The starting design is a 126-residue nanobody against acyl carrier protein from Pseudoxanthomonas.

Target sequence: MPQKQQIKEFILQNFLFSDDPSAVGDQDSLIQGGIIDSTGIHELVFFLEDAFKLQIAAEEMTPANFDTIQTVDAFVSRKLAVAV

Starting design: QVQLVESGGALVQPGGSLRLSCAASGFISSIYMMRWYRQAPGKEREWVAAIGISSGRTTYEDSVKGRFTISRDDARNTVYLQMNSLKPEDTAVYYCAAKVRLPSDDGNTYSFYDHWGQGTQVTVSS

In silico complex, binder last:
Amino acid sequence: MPQKQQIKEFILQNFLFSDDPSAVGDQDSLIQGGIIDSTGIHELVFFLEDAFKLQIAAEEMTPANFDTIQTVDAFVSRKLAVAV
Amino acid sequence: QVQLVESGGALVQPGGSLRLSCAASGFISSIYMMRWYRQAPGKEREWVAAIGISSGRTTYEDSVKGRFTISRDDARNTVYLQMNSLKPEDTAVYYCAAKVRLPSDDGNTYSFYDHWGQGTQVTVSS
Repeated sequence: MPQKQQIKEFILQNFLFSDDPSAVGDQDSLIQGGIIDSTGIHELVFFLEDAFKLQIAAEEMTPANFDTIQTVDAFVSRKLAVAV
Repeated sequence: QVQLVESGGALVQPGGSLRLSCAASGFISSIYMMRWYRQAPGKEREWVAAIGISSGRTTYEDSVKGRFTISRDDARNTVYLQMNSLKPEDTAVYYCAAKVRLPSDDGNTYSFYDHWGQGTQVTVSS
């Protein structure tokens, strides 16, 4: 399954309680849209570390990395490329 | 299926310490995060602490930081909550919860589930 689709499904089910892909756009702000707060960022990090076998440092837990599905997907791709 | 059994709740004096345990059994390979929640009489259930199973990452609610420590025994599939410097406002039923990620019925997506234990009573009173 595509990486971005896994991220989107997590957000839909855990923060929006929905199975409708149109409930959130890939470039919609998760933070300003009220979809995730600081506790939600930690829950997203737990998921990303499990699903993609990553280690995410505290300084990487920023809005620039986590504010949209698209930026989360790009962040995960960068982390996986460094692990090579 | 996942089963969670909490233990260790007791009556303790203010300033005392207590260690709660949460033993996980069953289909535990799908658990990716364990959490402790608590619910005081007449209040909503509130999150206390969480630990990531593969990462070991821990997070805490602000009122318990520096007093409570969540940890995991890798060999026993057991999560602990060490509670120090207990206060009367820590009095609550403490629940262990597990977050599970499983392949969905069509095999192309994942589904997320929460499983809860029955709770263990902690009372902090002189």

The binder's CDR1 and CDR2 loops sit around target Phe46, with binder Arg35 and Arg57 forming salt bridges to target Glu43 and Glu49. CDR3 reaches across target Phe47 to the helix carrying Phe10 and Gln13. Numbering is sequential along each chain, not an antibody scheme.

All structures here are modelled, so every effect on binding is a prediction rather than a measurement. Each trial is compared with the reference, the best design so far.

## Trial 1: position 57

Problem: Does p.Arg57Phe make the binder–target association less stable?

Solution: Yes, predicted association becomes far less stable. Arginine pairs with target Glu49 and hydrogen-bonds to the Ile56 backbone. Phenylalanine can do neither, a plausible cause, though the variant cannot be placed reliably.

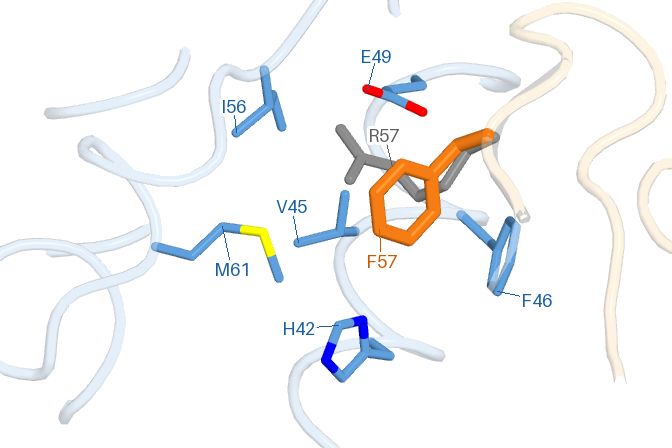
Substitution p.Arg57Phe overlaid on the reference pose, with the old side chain gray, the new orange, and target residues including Glu49 and Ile56 blue. Here and below, any dashes link polar atoms that lie close in one sampled model; the discussion ignores those that don't recur across predictions.

## Trial 2: position 113

Problem: Does p.Tyr113Glu affect how the binder binds the target?

Solution: It doesn't appear to in the model, and the reference stays. Neither side chain keeps a steady contact with the target from this CDR3 position.

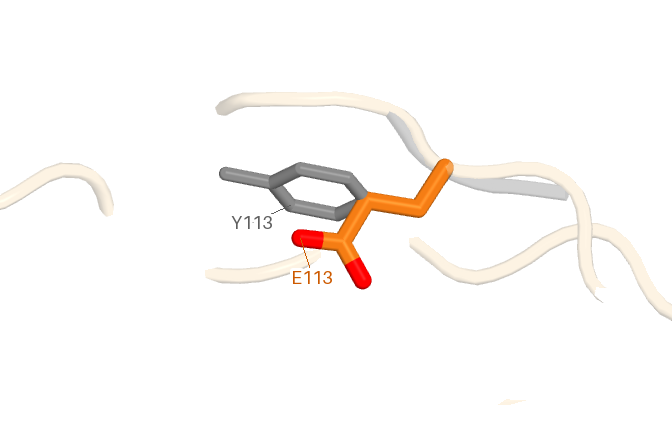
Substitution p.Tyr113Glu, with no target residue close enough to draw.

## Trial 3: position 32

Problem: How would you characterise the impact of p.Tyr32Lys on the bound state?

Solution: The modelled bound state is greatly destabilised, leaving its pose uncertain. Tyrosine rests against target Phe46, Phe47 and Asp50, and a flexible, charged lysine probably suits this largely aromatic patch poorly.

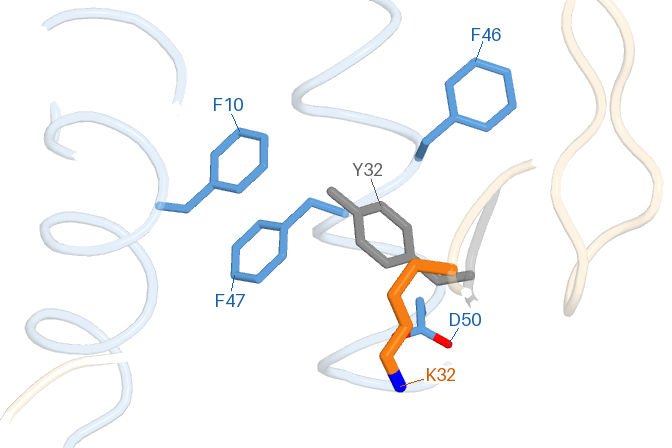
Substitution p.Tyr32Lys overlaid on the reference pose, near target Phe46, Phe47 and Asp50.

## Trial 4: position 112

Problem: Does p.Phe112Gln weaken or strengthen association with the target?

Solution: It weakens predicted association, and no dependable pose emerges. Phenylalanine lies against target Phe10, Gln13, Asn14 and Phe47. Polar glutamine is presumably a poorer partner for those rings.

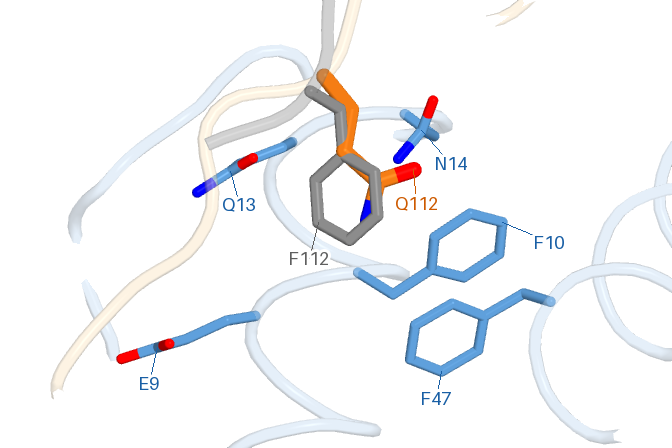
Substitution p.Phe112Gln beside target Phe10, Gln13, Asn14 and Phe47.

## Trial 5: positions 35 and 101

Problem: What's the likely effect of p.Arg35Ser with p.Arg101Leu?

Solution: Likely a large loss in binding, with no clear placement on the target. The arginines form salt bridges with target Glu43 and Asp50, respectively, which neutral replacements cannot keep. Either substitution, or both, could be responsible.

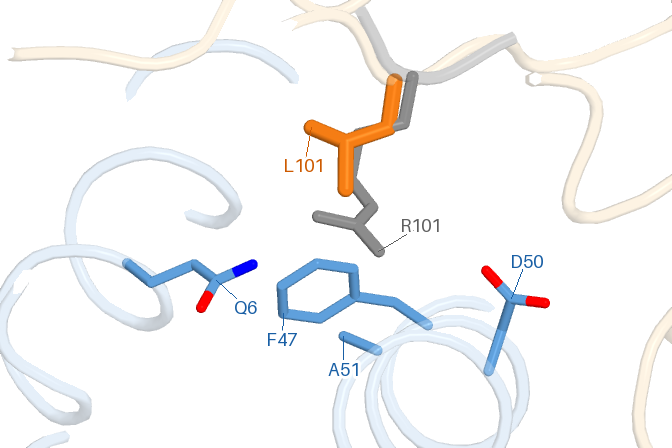
Substitution p.Arg101Leu beside target Phe47, Asp50 and Ala51.

## Trial 6: positions 111 and 112

Problem: Does a variant with p.Ser111Thr and p.Phe112Leu outperform the reference?

Solution: Yes, it is predicted to bind better, and both substitutions carry forward. Position 111 only grazes target Gln13 either way. Leucine gives up target Phe47 but keeps Phe10, Gln13 and Asn14. Elsewhere, binder Ser54 gains a hydrogen bond to target Asp50, while binder Tyr110 trades one with target Glu9 for one with the Gln6 backbone. The binder may settle differently, but this trial cannot credit either substitution alone.

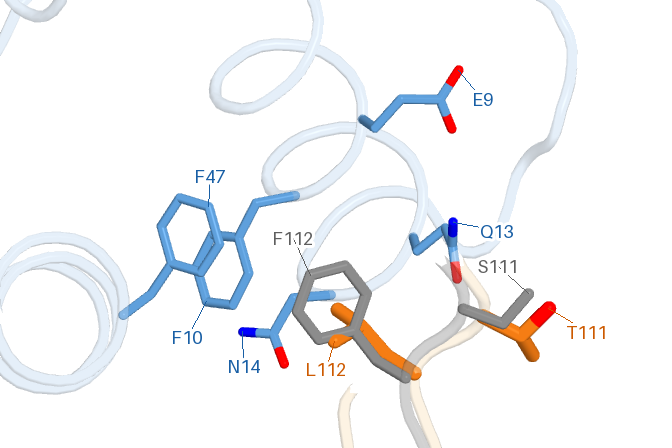
Substitutions p.Ser111Thr and p.Phe112Leu near target Phe10, Gln13 and Asn14.

## Trial 7: position 55

Problem: Does p.Ser55Tyr make the association less stable?

Solution: No, computed association becomes more stable, and the substitution is kept. Serine touches and hydrogen-bonds to target Glu49. Tyrosine loses that bond but spreads across target Glu49, Lys53, Leu54 and Gln55, hydrogen-bonding to the Lys53 backbone. Binder Ser54 also gains a bond to target Lys53. Reaching this loop probably explains the gain.

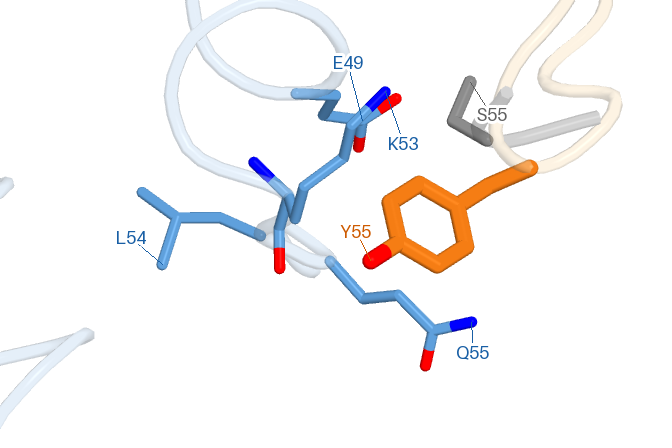
Substitution p.Ser55Tyr beside target Glu49, Lys53, Leu54 and Gln55.

## Trial 8: position 112

Problem: Does p.Leu112Asn affect binding?

Solution: It seems to: predicted binding weakens sharply. Asparagine adds a hydrogen bond to target Gln13 and still touches Phe10, but loses packing against Gln13 and Asn14. Binder Arg101 also loses its salt bridge to target Asp50. As with glutamine, an amide seems a poor substitute for hydrophobic bulk.

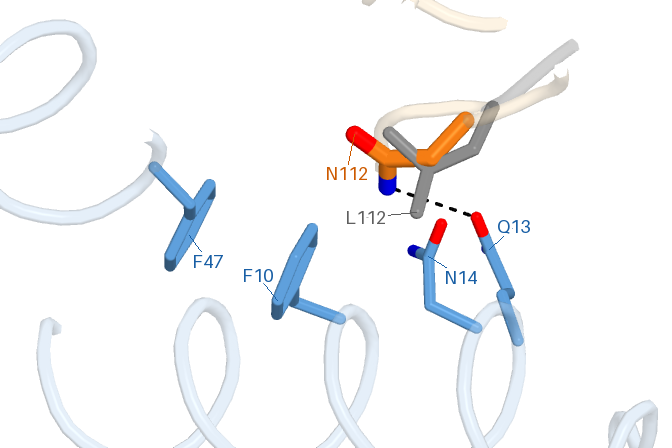
Substitution p.Leu112Asn beside target Phe10, Gln13 and Asn14.

## Trial 9: position 33

Problem: What impact does p.Met33Ser have on the bound state?

Solution: The modelled bound state is stabilised, and this variant becomes the reference. Methionine presses against target Phe46, which serine only brushes. Binder Ser54 gains packing against target Asp50, while binder Lys99 and Asn108 lose hydrogen bonds. These contacts do not readily explain the improvement.

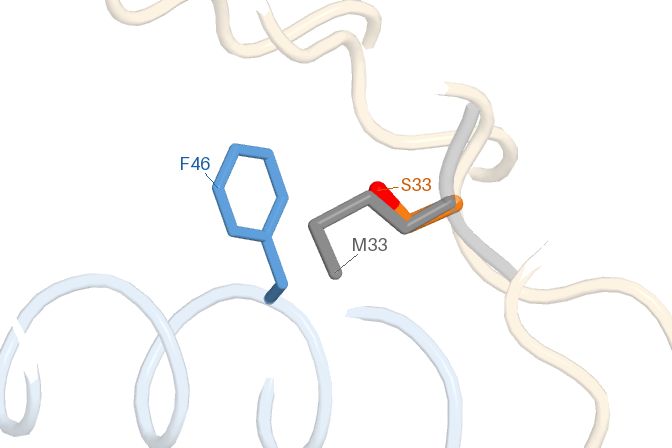
Substitution p.Met33Ser beside target Phe46.

## Trial 10: position 110

Problem: Does p.Tyr110Phe weaken or strengthen the association?

Solution: It is predicted to do neither, so tyrosine stays. Phenylalanine loses hydrogen bonds to the target backbone at Gln6 and Phe10 but still covers Met1, Glu9, Phe10 and Phe47. The ring apparently matters more than its hydroxyl.

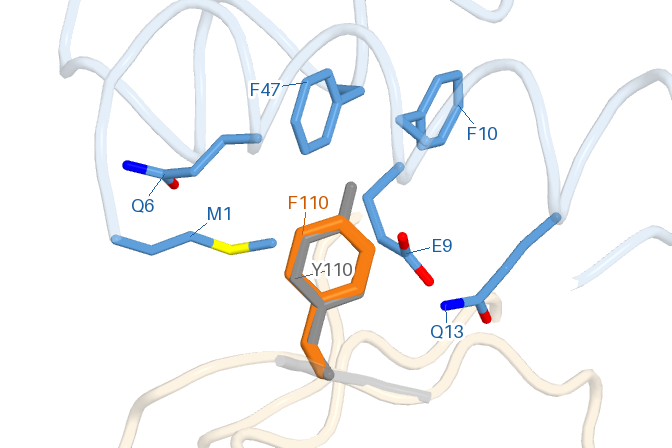
Substitution p.Tyr110Phe among target Met1, Gln6, Glu9, Phe10 and Phe47.

## Trial 11: position 54

Problem: What's the likely effect of p.Ser54Gly?

Solution: A loss in binding is expected. Serine hydrogen-bonds to target Asp50 and Lys53, whereas glycine makes no lasting contact, suggesting that the small polar side chain is useful.

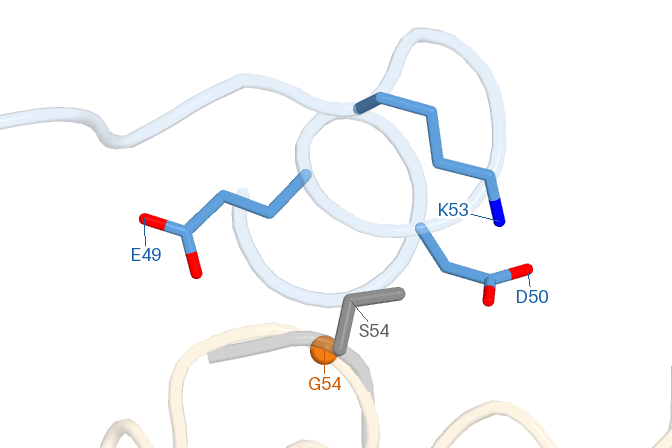
Substitution p.Ser54Gly near target Glu49, Asp50 and Lys53.

## Trial 12: position 101

Problem: Is it correct to say that p.Arg101Tyr outperforms the reference?

Solution: No, it underperforms in predicted binding. Tyrosine preserves packing against target Phe47 and Ala51, but the salt bridge to Asp50 becomes a hydrogen bond. Positive charge therefore seems valuable here.

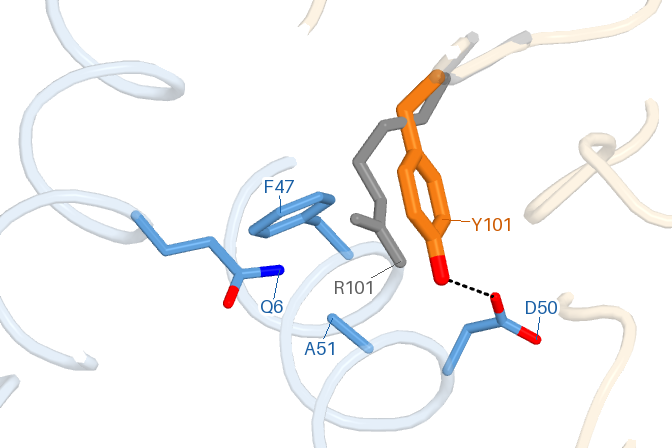
Substitution p.Arg101Tyr beside target Phe47, Asp50 and Ala51.

## Trial 13: positions 54 and 110

Problem: Do p.Ser54Tyr and p.Tyr110Arg together make the association less stable?

Solution: Yes, much less stable in the model. Binder Tyr54 touches target Lys53 but lacks serine's hydrogen bonds. Binder Arg110 leaves the patch around target Phe10 and Phe47 and merely skims Gln13. Both losses may contribute.

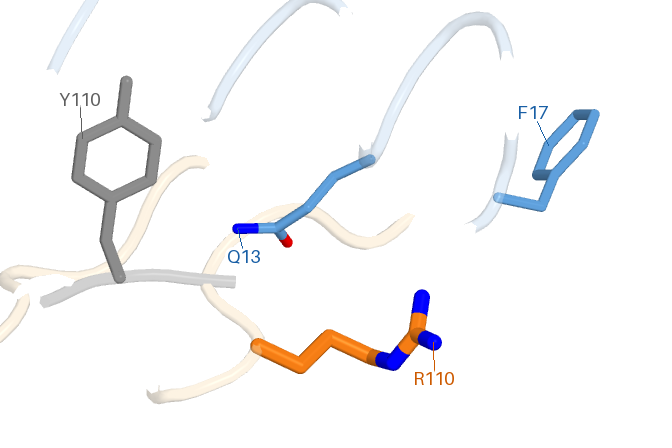
Substitution p.Tyr110Arg near target Gln13 and Phe17, with the reference binder overlaid on the new pose.

## Trial 14: position 108

Problem: Does p.Asn108Tyr affect how the binder binds?

Solution: It seems to: computed binding weakens greatly. Asparagine lightly touches target Met1 and Gln5, and tyrosine just reaches Glu9. Binder Thr109 loses its hydrogen bond to target Glu9 and CDR2 sheds some packing, but these changes hardly explain so large a drop.

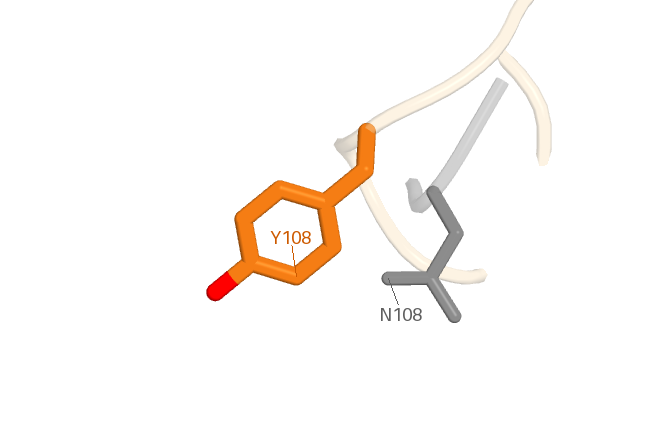
Substitution p.Asn108Tyr, with no target residue near enough to show.

## Trial 15: positions 110 and 112

Problem: How would you characterise the impact of p.Tyr110Phe with p.Leu112Phe?

Solution: The predicted bound state is destabilised. Binder Phe112 gains target Phe47 and loses Asn14, while binder Phe110 loses target Phe10 and Phe47. Since p.Tyr110Phe alone changes little, the larger residue at 112 may be crowding the neighbouring ring off its patch.

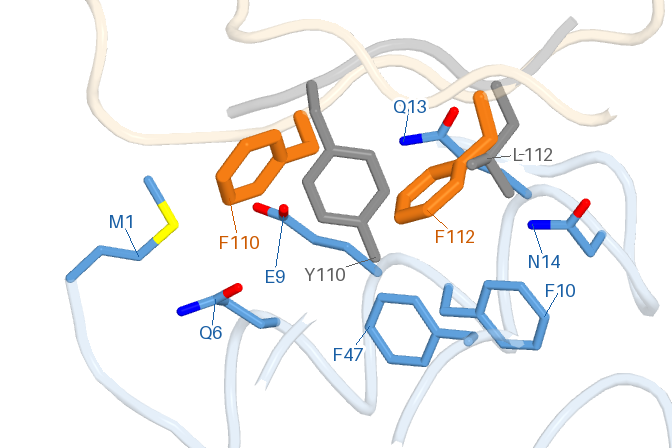
Substitutions p.Tyr110Phe and p.Leu112Phe near target Phe10, Gln13 and Phe47.

## Trial 16: positions 55 and 110

Problem: Does p.Tyr55Gly with p.Tyr110Leu weaken or strengthen the association?

Solution: It weakens predicted association severely, and the pose is unresolved. One removed ring covers the target's Lys53 loop and the other its Phe10 patch. Lost packing is a likely cause, though the substitutions' effects cannot be separated.

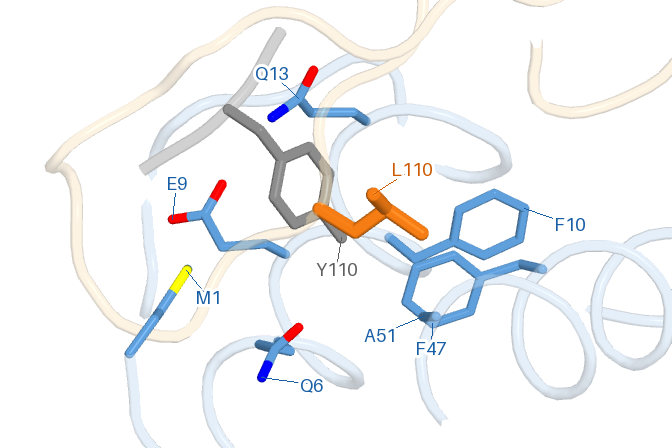
Substitution p.Tyr110Leu overlaid on the reference pose, near target Met1, Glu9, Phe10 and Phe47.

## The best design

The design from trial 9 is best overall, carrying p.Met33Ser, p.Ser55Tyr, p.Ser111Thr and p.Phe112Leu. Its predicted binding is far better than the starting design's, with moderate confidence in the modelled interface.

Final design: QVQLVESGGALVQPGGSLRLSCAASGFISSIYSMRWYRQAPGKEREWVAAIGISYGRTTYEDSVKGRFTISRDDARNTVYLQMNSLKPEDTAVYYCAAKVRLPSDDGNTYTLYDHWGQGTQVTVSS

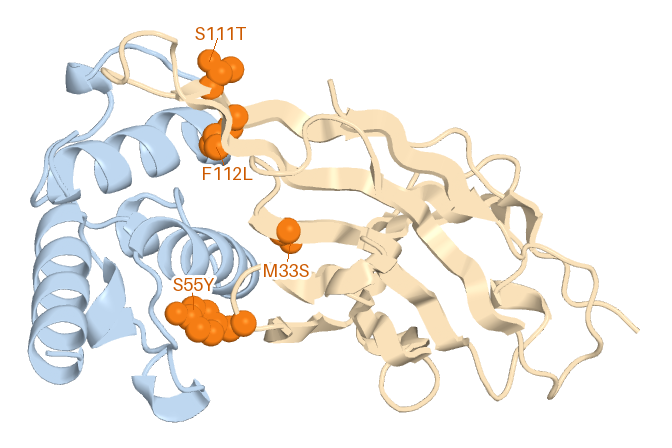
The final complex, with the target pale blue, the binder pale orange and side chains that differ from the start as orange spheres.

## What this target wants

The predictions favour hydrophobic cover for target Phe10, Phe46 and Phe47. On the binder, that means tyrosine at 32, an aromatic ring at 110, and leucine at 112, where phenylalanine appears less suitable and polar amides fare poorly.

They also favour positive charge facing the surrounding acids: binder Arg57 for target Glu49, binder Arg101 for target Asp50 and, less certainly because it is never changed alone, binder Arg35 for target Glu43. Near the target's Lys53 loop, they prefer a hydrogen-bonding serine at binder position 54 and a broad tyrosine at 55. Serine is preferred to methionine at binder position 33, while 113 tolerates glutamate.

The predictions argue against neutralising those arginines, putting charged side chains on the aromatic patches, or placing tyrosine at binder position 108, where slight contact does not mean freedom to substitute.